# Fitting a minibinder to the helical face of a chemotaxis protein

How do you grip a surface where exposed hydrocarbon is interleaved with amides and carboxylates? The nonpolar parts offer packing, but covering a polar group costs it its water, so a binder must either leave it wet or supply a partner. That was the problem at this site on a methyl-accepting chemotaxis protein from Lacticaseibacillus.

Target sequence: MLFMNKQQIKMAHYGTTINDVVEQTQDNQEMMAPLFEPLREAIDAGKLADYDQDTYDDTRVVFREGTDAYKKLLTRLQEVAVPARLVGPHRTLIHNFAAFTEACEAMTESLKSDLEVDVTAFNAAEKAQDEAIQKFTKQIQKISAILQ

Starting 93-residue minibinder: DKEERKKLEKEIEEKLEEKEEKLKEQVKKDRKDYKKALKKFRDVYDKDDKDDEEAEKVLKIFFEVFPKFLPALLSLIKVRGDRVLLRMEVRNQ

Co-folded model of the target and the binder:
């Protein structure tokens, strides 16, 4: 009884951390999307010079805040107690999320002052974010299956 | 041709938006169920005199609810990735 409950409790606490990280990742994407999408459209249309300066400045702030939020989630993944069965899968999860966070940092850094966007870096960062988040979601699915 | 492709891209974007809205509603429901189960788990686990029978029951419920919260949430994250892929295809022509 005590040994089985202890293992189940450890897996439950681990599961709550996983759910919190996934939930907060989606929440952060939702917070950033209203600033990202108009900027993406302006870049694609070649109309960045006509983009509202105050909105652009807000976007830089929100992207910095969002990237910092992802870094905090990465730290949570690095610090959580990991059930023995999940040590390998969890290491892969950390690797994928670290790559995602790094891509978000690169995108934030591509937004220079005064409407100057390093579009090559911005596009590369967008691609890197997408690739990393796909690996992250696949790894979450694998971990979830083990927890069941 | 360009006109046909524009119509297809618009149709795909509209379908992605509809899917996103449905997933947001499902996530809202799933989050409510999950938070309720999580609160019960925490309330029992944090007690000084932890009732083993109640803790086991609550833990079983938590593991039944836990995996149900993730599918819609992960799908919502992937819808945004699908939009990124669509935009990359348009840019590359």
């Amino acid at each position: 009884m005590l040994f089985m409950n202890k293992q189940q409790i450890k897996m439950a606490h681990y599961g709550t951390t996983i759910n919190d990280v996934v939930e907060q990742t989606q929440d952060n994407q939702e917070m950033m999307a209203p600033l990202f999408e108009p900027l993406r459209e302006a870049i694609d249309a070649g109309k960045l010079a006509d983009y509202d300066q105050d909105t652009y400045d807000d976007t830089r702030v929100v992207f910095r805040e969002g990237t910092d939020a992802y870094k905090k989630l990465l730290t949570r993944l690095q610090e959580v107690a990991v059930p023995a069965r999940l040590v390998g899968p969890h290491r892969t999860l950390i690797h994928n999320f670290a790559a995602f966070t790094e891509a978000c940092e690169a995108m934030t850094e591509s937004l220079k002052s005064d409407l100057e966007v390093d579009v090559t870096a911005f596009n590369a960062a967008e691609k890197a974010q997408d690739e990393a988040i796909q690996k992250f979601t696949k790894q979450i699915q694998k971990i979830s299956a083990i927890l069941q | 041709d360009k006109e046909e492709r524009k119509k297809l891209e618009k149709e795909i974007e509209e379908k992605l938006e509809e899917k996103e809205e449905k997933l947001k509603e499902q996530v809202k429901k799933d989050r409510k169920d999950y938070k309720k189960a999580l609160k019960k788990f925490r309330d029992v686990y944090d007690k000084d005199d932890k009732d083993d029978e109640e803790a086991e029951k609550v833990l079983k419920i938590f593991f039944e609810v836990f995996p149900k919260f993730l599918p819609a949430l992960l799908s919502l994250i992937k819808v945004r990735g699908d939009r990124v892929l669509l935009r990359m295809e348009v840019r590359n022509q």

Every structure and binding verdict here came from computation rather than experiment. Each round applied one or more swaps to the binder and compared the result with the running best.

## The target's first helix

Round 1 tried L59K, where binder Leu59 had packed against target Gln8. The variant was predicted to be a weaker binder than the starting design. Lys59 lay against target Met4 instead, and distant salt bridges to target Glu30 and Asp27 disappeared. A flexible, charged chain probably covered this spot less well than leucine.

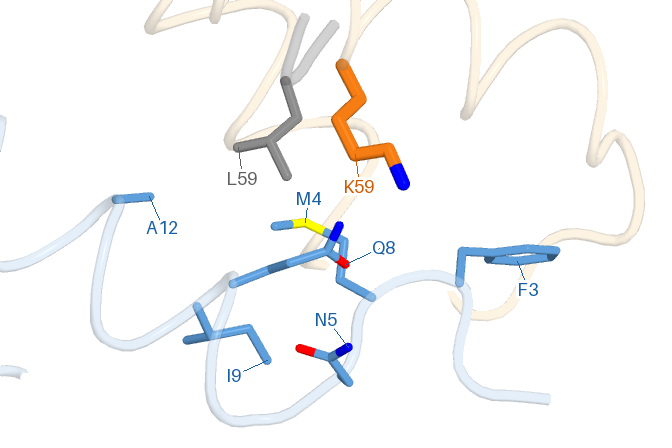
L59K near target Met4 and Gln8, with the old side chain gray, the new one orange and target residues blue. Dashes in these pictures mark polar contacts in a single prediction; the text follows the consensus of the predictions, so the two can differ.

Round 2 combined R31H and R42N. Binder Arg31 had formed salt bridges with target Glu23 and Asp27, while Arg42 had no steady contact. The pair was a large predicted regression. His31 offered only a hydrogen bond to Glu23, and Asn42 stayed clear of the target. Losing positive charge beside these acids was a plausible cause, though neither swap was tested alone.

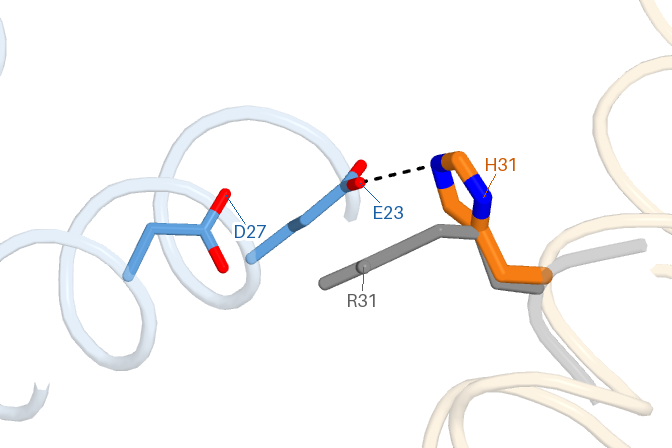
R31H beside target Glu23 and Asp27.

## Along the binder's second helix

Round 3 made L74K, replacing a binder leucine that packed on target Thr137, Ile140 and Gln141. This was predicted to be severely detrimental to binding. No reliable bound arrangement emerged, so there were no new contacts to read. Burying a charge against that largely nonpolar patch would presumably have been costly.

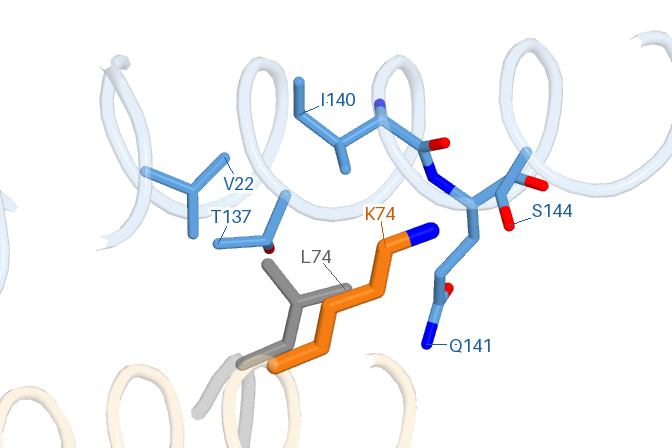
L74K laid onto the earlier design's pose, near target Thr137, Ile140 and Gln141.

Round 4 paired K50A with L85Q. Binder Lys50 sat in a loop without steady target contact, and Leu85 only grazed target Asp130 and Gln134. With both swaps, predicted binding was enhanced, and this became the running best. Ala50 made no steady contact either, but Gln85 hydrogen-bonded to Asp130. An amide suits a carboxylate better than leucine does, although the credit belonged to the pair.

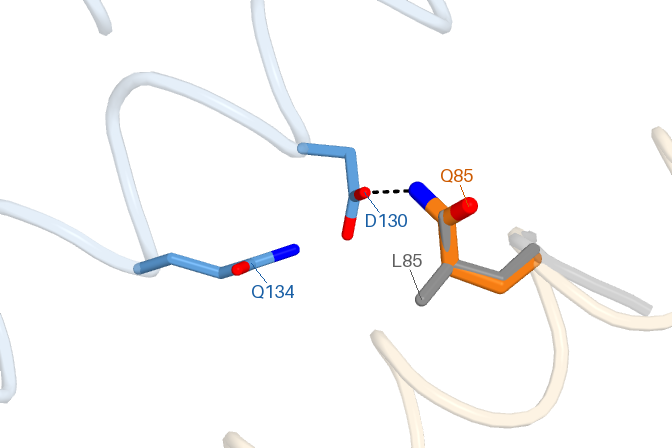
L85Q beside target Asp130 and Gln134.

Round 5 tried P67L and V84F. Binder Pro67 had rested on target Gln148, and Val84 on target Glu126 and Asp130. Modelled binding deteriorated. Both replacements kept the same partners, while salt bridges from binder Lys24 and Lys35 were lost. Extra hydrophobic bulk may have gained little against polar neighbours, but the effects could not be separated.

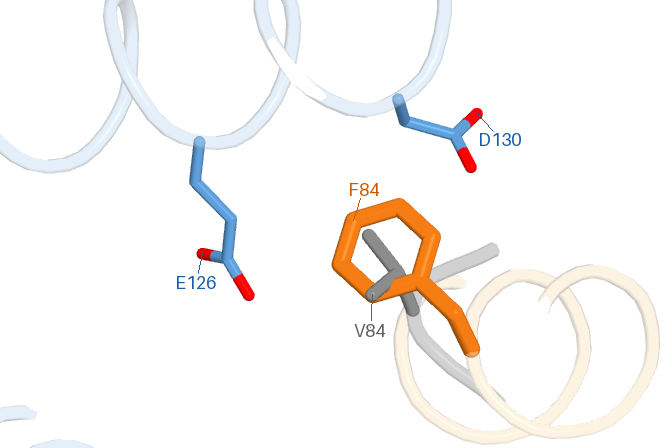
V84F beside target Glu126 and Asp130.

Round 6 combined L74A and M88Y. Binder Leu74 had covered target Thr137, Ile140 and Gln141, and Met88 had lain on target Glu126 and Lys127. The computed result was a far looser binder. Ala74 reached only Ile140, Tyr88 just brushed Lys127, and binder Gln85 lost its hydrogen bond. Packing thinned at both positions, so either could have contributed.

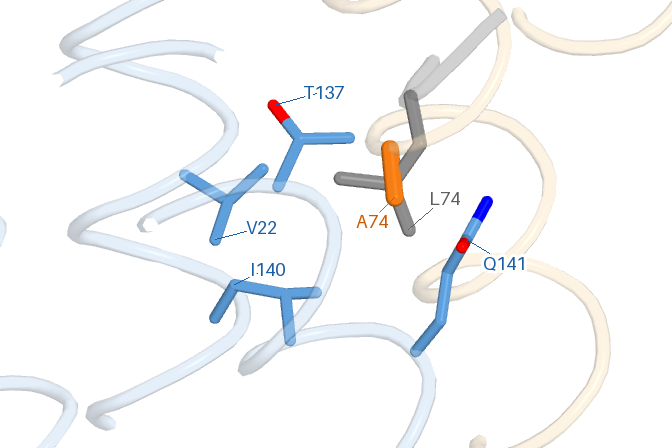
L74A facing target Val22, Thr137, Ile140 and Gln141.

Round 7 made F69Y, at a binder ring that packed on target Asn19 and Glu23. The variant was predicted to bind about equally well and was not kept. Tyr69 preserved the packing and added a hydrogen bond to Glu23. That bond probably just repaid the cost of taking water away from the partners.

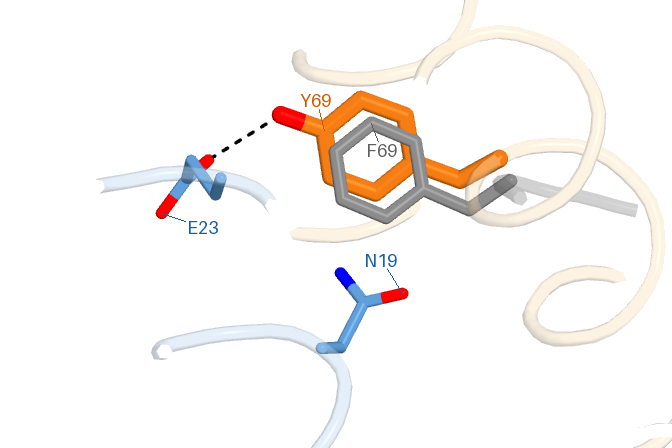
F69Y beside target Asn19 and Glu23.

Round 8 tested L74S, again replacing the binder leucine on target Thr137, Ile140 and Gln141. It was a predicted step down from the running best. Ser74 hardly reached any of them. Together with the lysine and alanine variants, this suggested that the patch needed a side chain both sizeable and nonpolar.

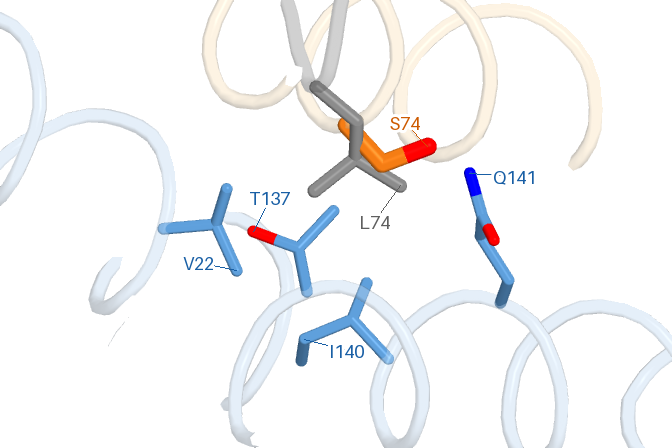
L74S facing target Val22, Thr137, Ile140 and Gln141.

## Around target Val22 and Glu23

Round 9 tried R31Y. In the running best, binder Arg31 formed a salt bridge with target Glu23. The swap was predicted to be highly detrimental. Tyr31 packed on Glu23 and hydrogen-bonded to it, but binder Lys35 also lost its salt bridge to that residue. As with histidine, a hydrogen bond seemed a poor substitute for a positive charge.

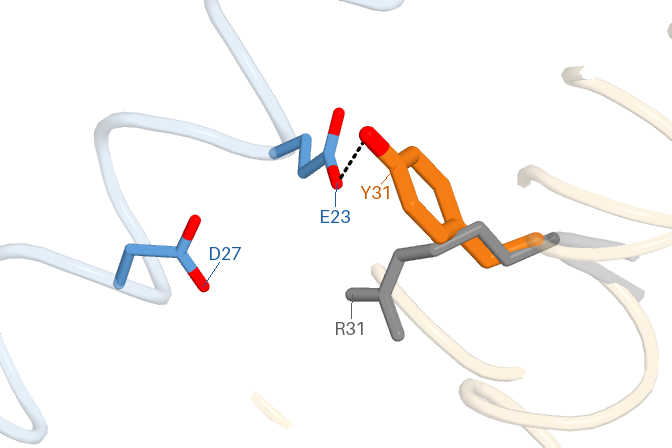
R31Y beside target Glu23 and Asp27.

Round 10 made L73N, where binder Leu73 had packed on target Val22, Glu23 and Gln26. Modelled binding was sharply diminished. Asn73 retained only Val22. The leucine had probably covered both the valine and the hydrocarbon stems of its polar neighbours, which a small amide could not do.

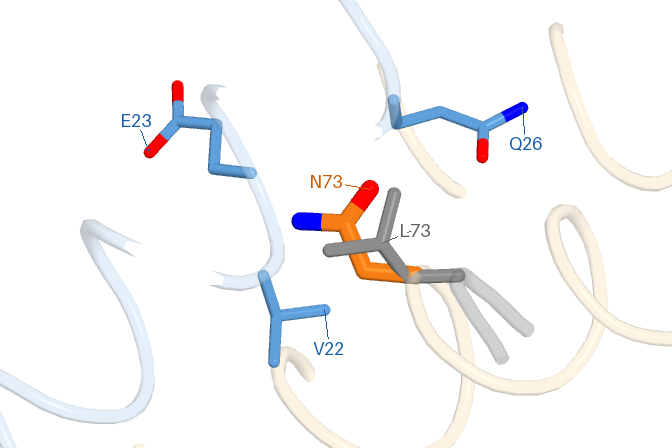
L73N facing target Val22, Glu23 and Gln26.

## From the target's C-terminus to Asp130

Round 11 tested P67G, replacing the binder proline that lay against target Gln148. Predicted binding improved, and the swap was carried forward. Gly67 scarcely touched Gln148, while binder Gln85 and Met88 gained packing on target Asp130. Removing proline may have let the helix settle differently, or eased crowding, which would also fit the earlier variant carrying Leu67. The local contacts alone did not explain the gain.

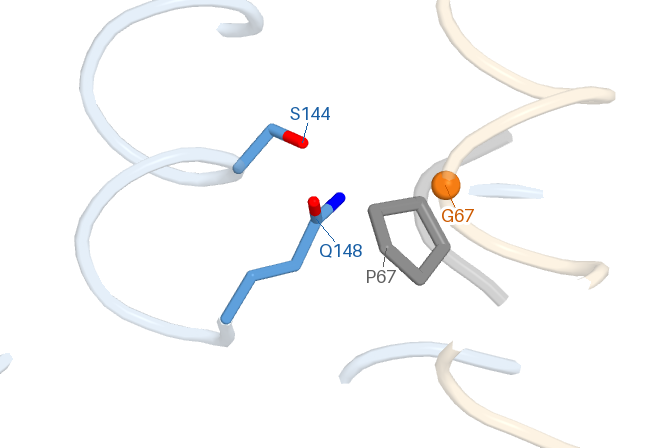
P67G near target Ser144 and Gln148.

Round 12 tried L73F, with binder Leu73 now packing on target Val22 and Glu23. The variant was expected to be a much looser binder. Phe73 touched both and added target Gln26, but binder Leu76 lost Gln26, and Val84 and Gln85 lost packing on target Asp130. The ring may have wedged the helices apart. Given the asparagine result, this position seemed to need the right shape as well as hydrophobicity.

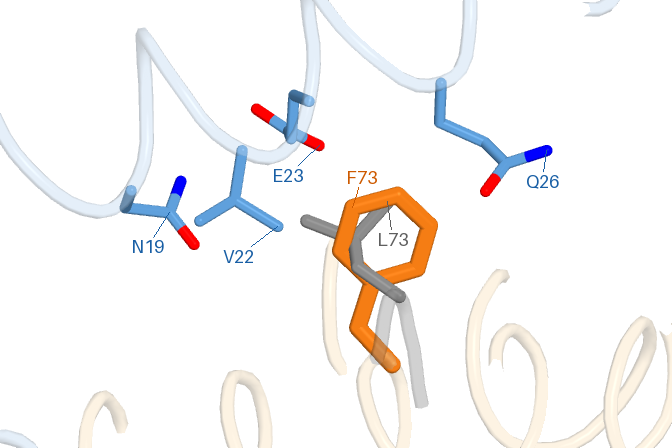
L73F among target Asn19, Val22, Glu23 and Gln26.

Round 13 made F66H. Binder Phe66 had packed on target Gly15, Asn19 and Leu147. The prediction was a weaker binder. His66 hydrogen-bonded to Asn19 and the Gly15 backbone but no longer packed on Leu147. Glycine leaves a hollow on a helix surface, and a larger, nonpolar ring probably filled it better.

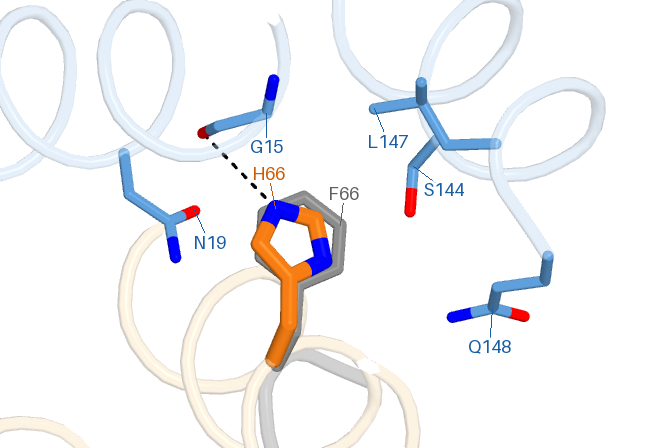
F66H near target Gly15, Asn19 and Leu147.

Round 14 tested G81S, where binder Gly81 had made only glancing contact with target Asp130. It was a predicted improvement and became the running best. Ser81 hydrogen-bonded to Asp130. A small hydroxyl apparently fitted the gap and gave the carboxylate another partner without crowding it.

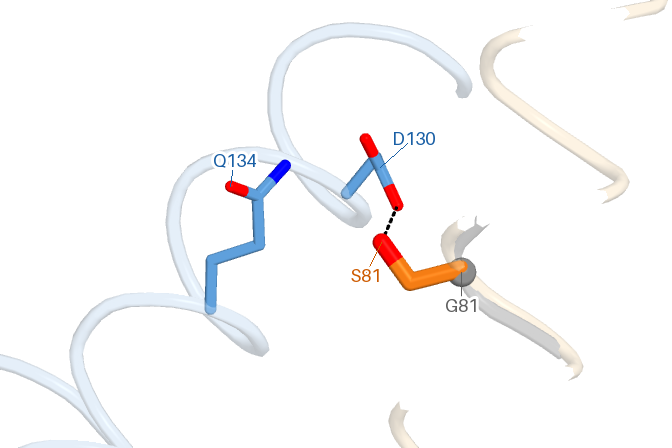
G81S beside target Asp130 and Gln134.

## The edges of the interface

Round 15 combined Y34L and G67N. Binder Tyr34 had packed on target Asn19, and Gly67 had skimmed target Gln148. Together they were predicted to be strongly detrimental. Leu34 barely reached Asn19, while Asn67 packed on Gln148. Lost aromatic coverage, renewed bulk at position 67, or both could have been responsible.

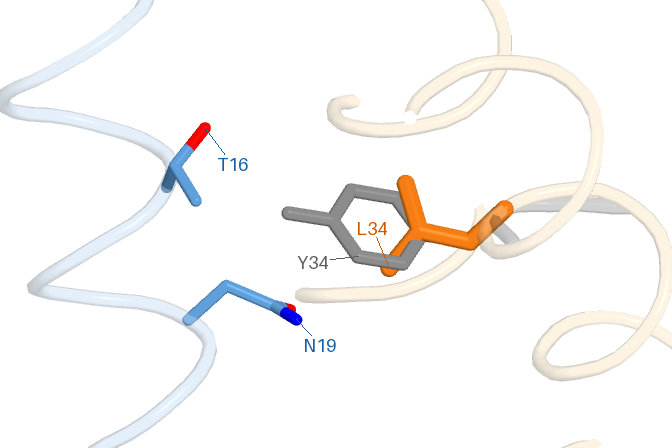
Y34L near target Thr16 and Asn19.

Round 16 paired F69N with R91N. Binder Phe69 had packed on target Asn19 and Glu23. Binder Arg91 had formed salt bridges with target Asp44 and Glu126, despite lying near the like-charged target Arg40. Predicted binding was diminished. Asn69 traded its packing for a hydrogen bond to Asn19, Asn91 only grazed Asp44, and binder Arg87 lost its salt bridge to target Glu37. Both amides probably lacked the reach of what they replaced, though their shares of the loss were unknown.

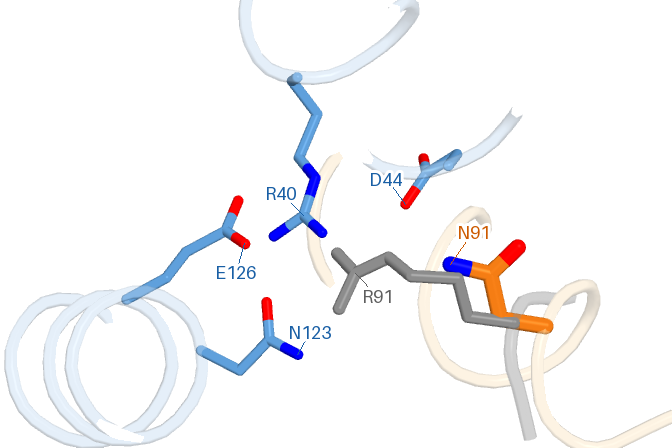
R91N near target Arg40, Asp44 and Glu126.

Round 17 tried Y45K and D52E. Binder Tyr45 had packed on target Ile9 and His13, and Asp52 had no steady contact. Computed binding held steady, so the pair was not kept. Lys45 retained Ile9 but lost His13, while Glu52 reached target Met1 and Leu2. The changes may have cancelled, or this edge may have mattered little.

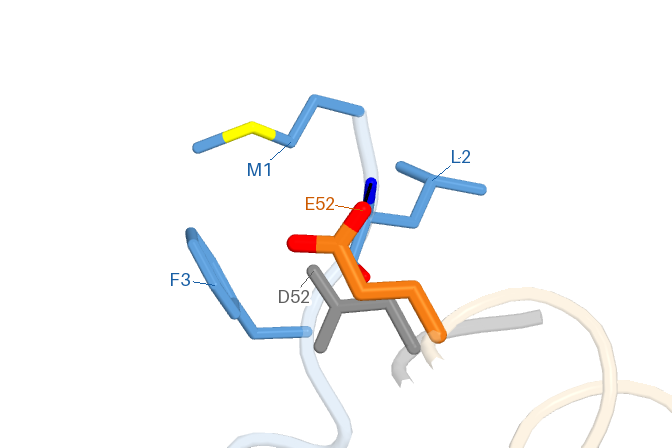
D52E near target Met1, Leu2 and Phe3.

## What the target wants from a binder

The overall best came from round 14 and carried K50A, L85Q, P67G and G81S. It was predicted to bind far better than the start, with a confidently modelled interface.

Final sequence: DKEERKKLEKEIEEKLEEKEEKLKEQVKKDRKDYKKALKKFRDVYDKDDADDEEAEKVLKIFFEVFGKFLPALLSLIKVRSDRVQLRMEVRNQ

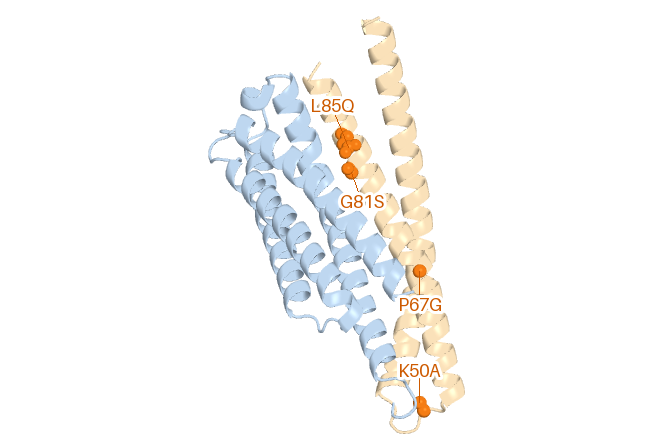
The final complex, with the target pale blue, the binder pale orange and side chains that differ from the start as orange spheres.

The predictions favored a nonpolar centre on the binder's second helix: Phe66 over target Gly15 and Leu147, Leu73 against target Val22, and Leu74 against target Thr137 and Ile140. Binder position 69 accepted either phenylalanine or tyrosine, and position 67 did best as glycine.

Around that centre, they favored matched polar partners: binder Arg31 facing target Glu23 and Asp27, and a small hydroxyl at position 81 facing target Asp130. Binder Gln85 at that same aspartate, Tyr34 on target Asn19, and Arg91 between target Asp44 and Glu126 also looked useful, but that evidence came only from paired swaps.

They argued against putting charged or small polar side chains in the centre, enlarging binder Leu73 to a ring, placing lysine at position 59, or neutralizing position 31. A new hydrogen bond tended to help where it filled an empty spot, and to fall short where it displaced good packing or a salt bridge.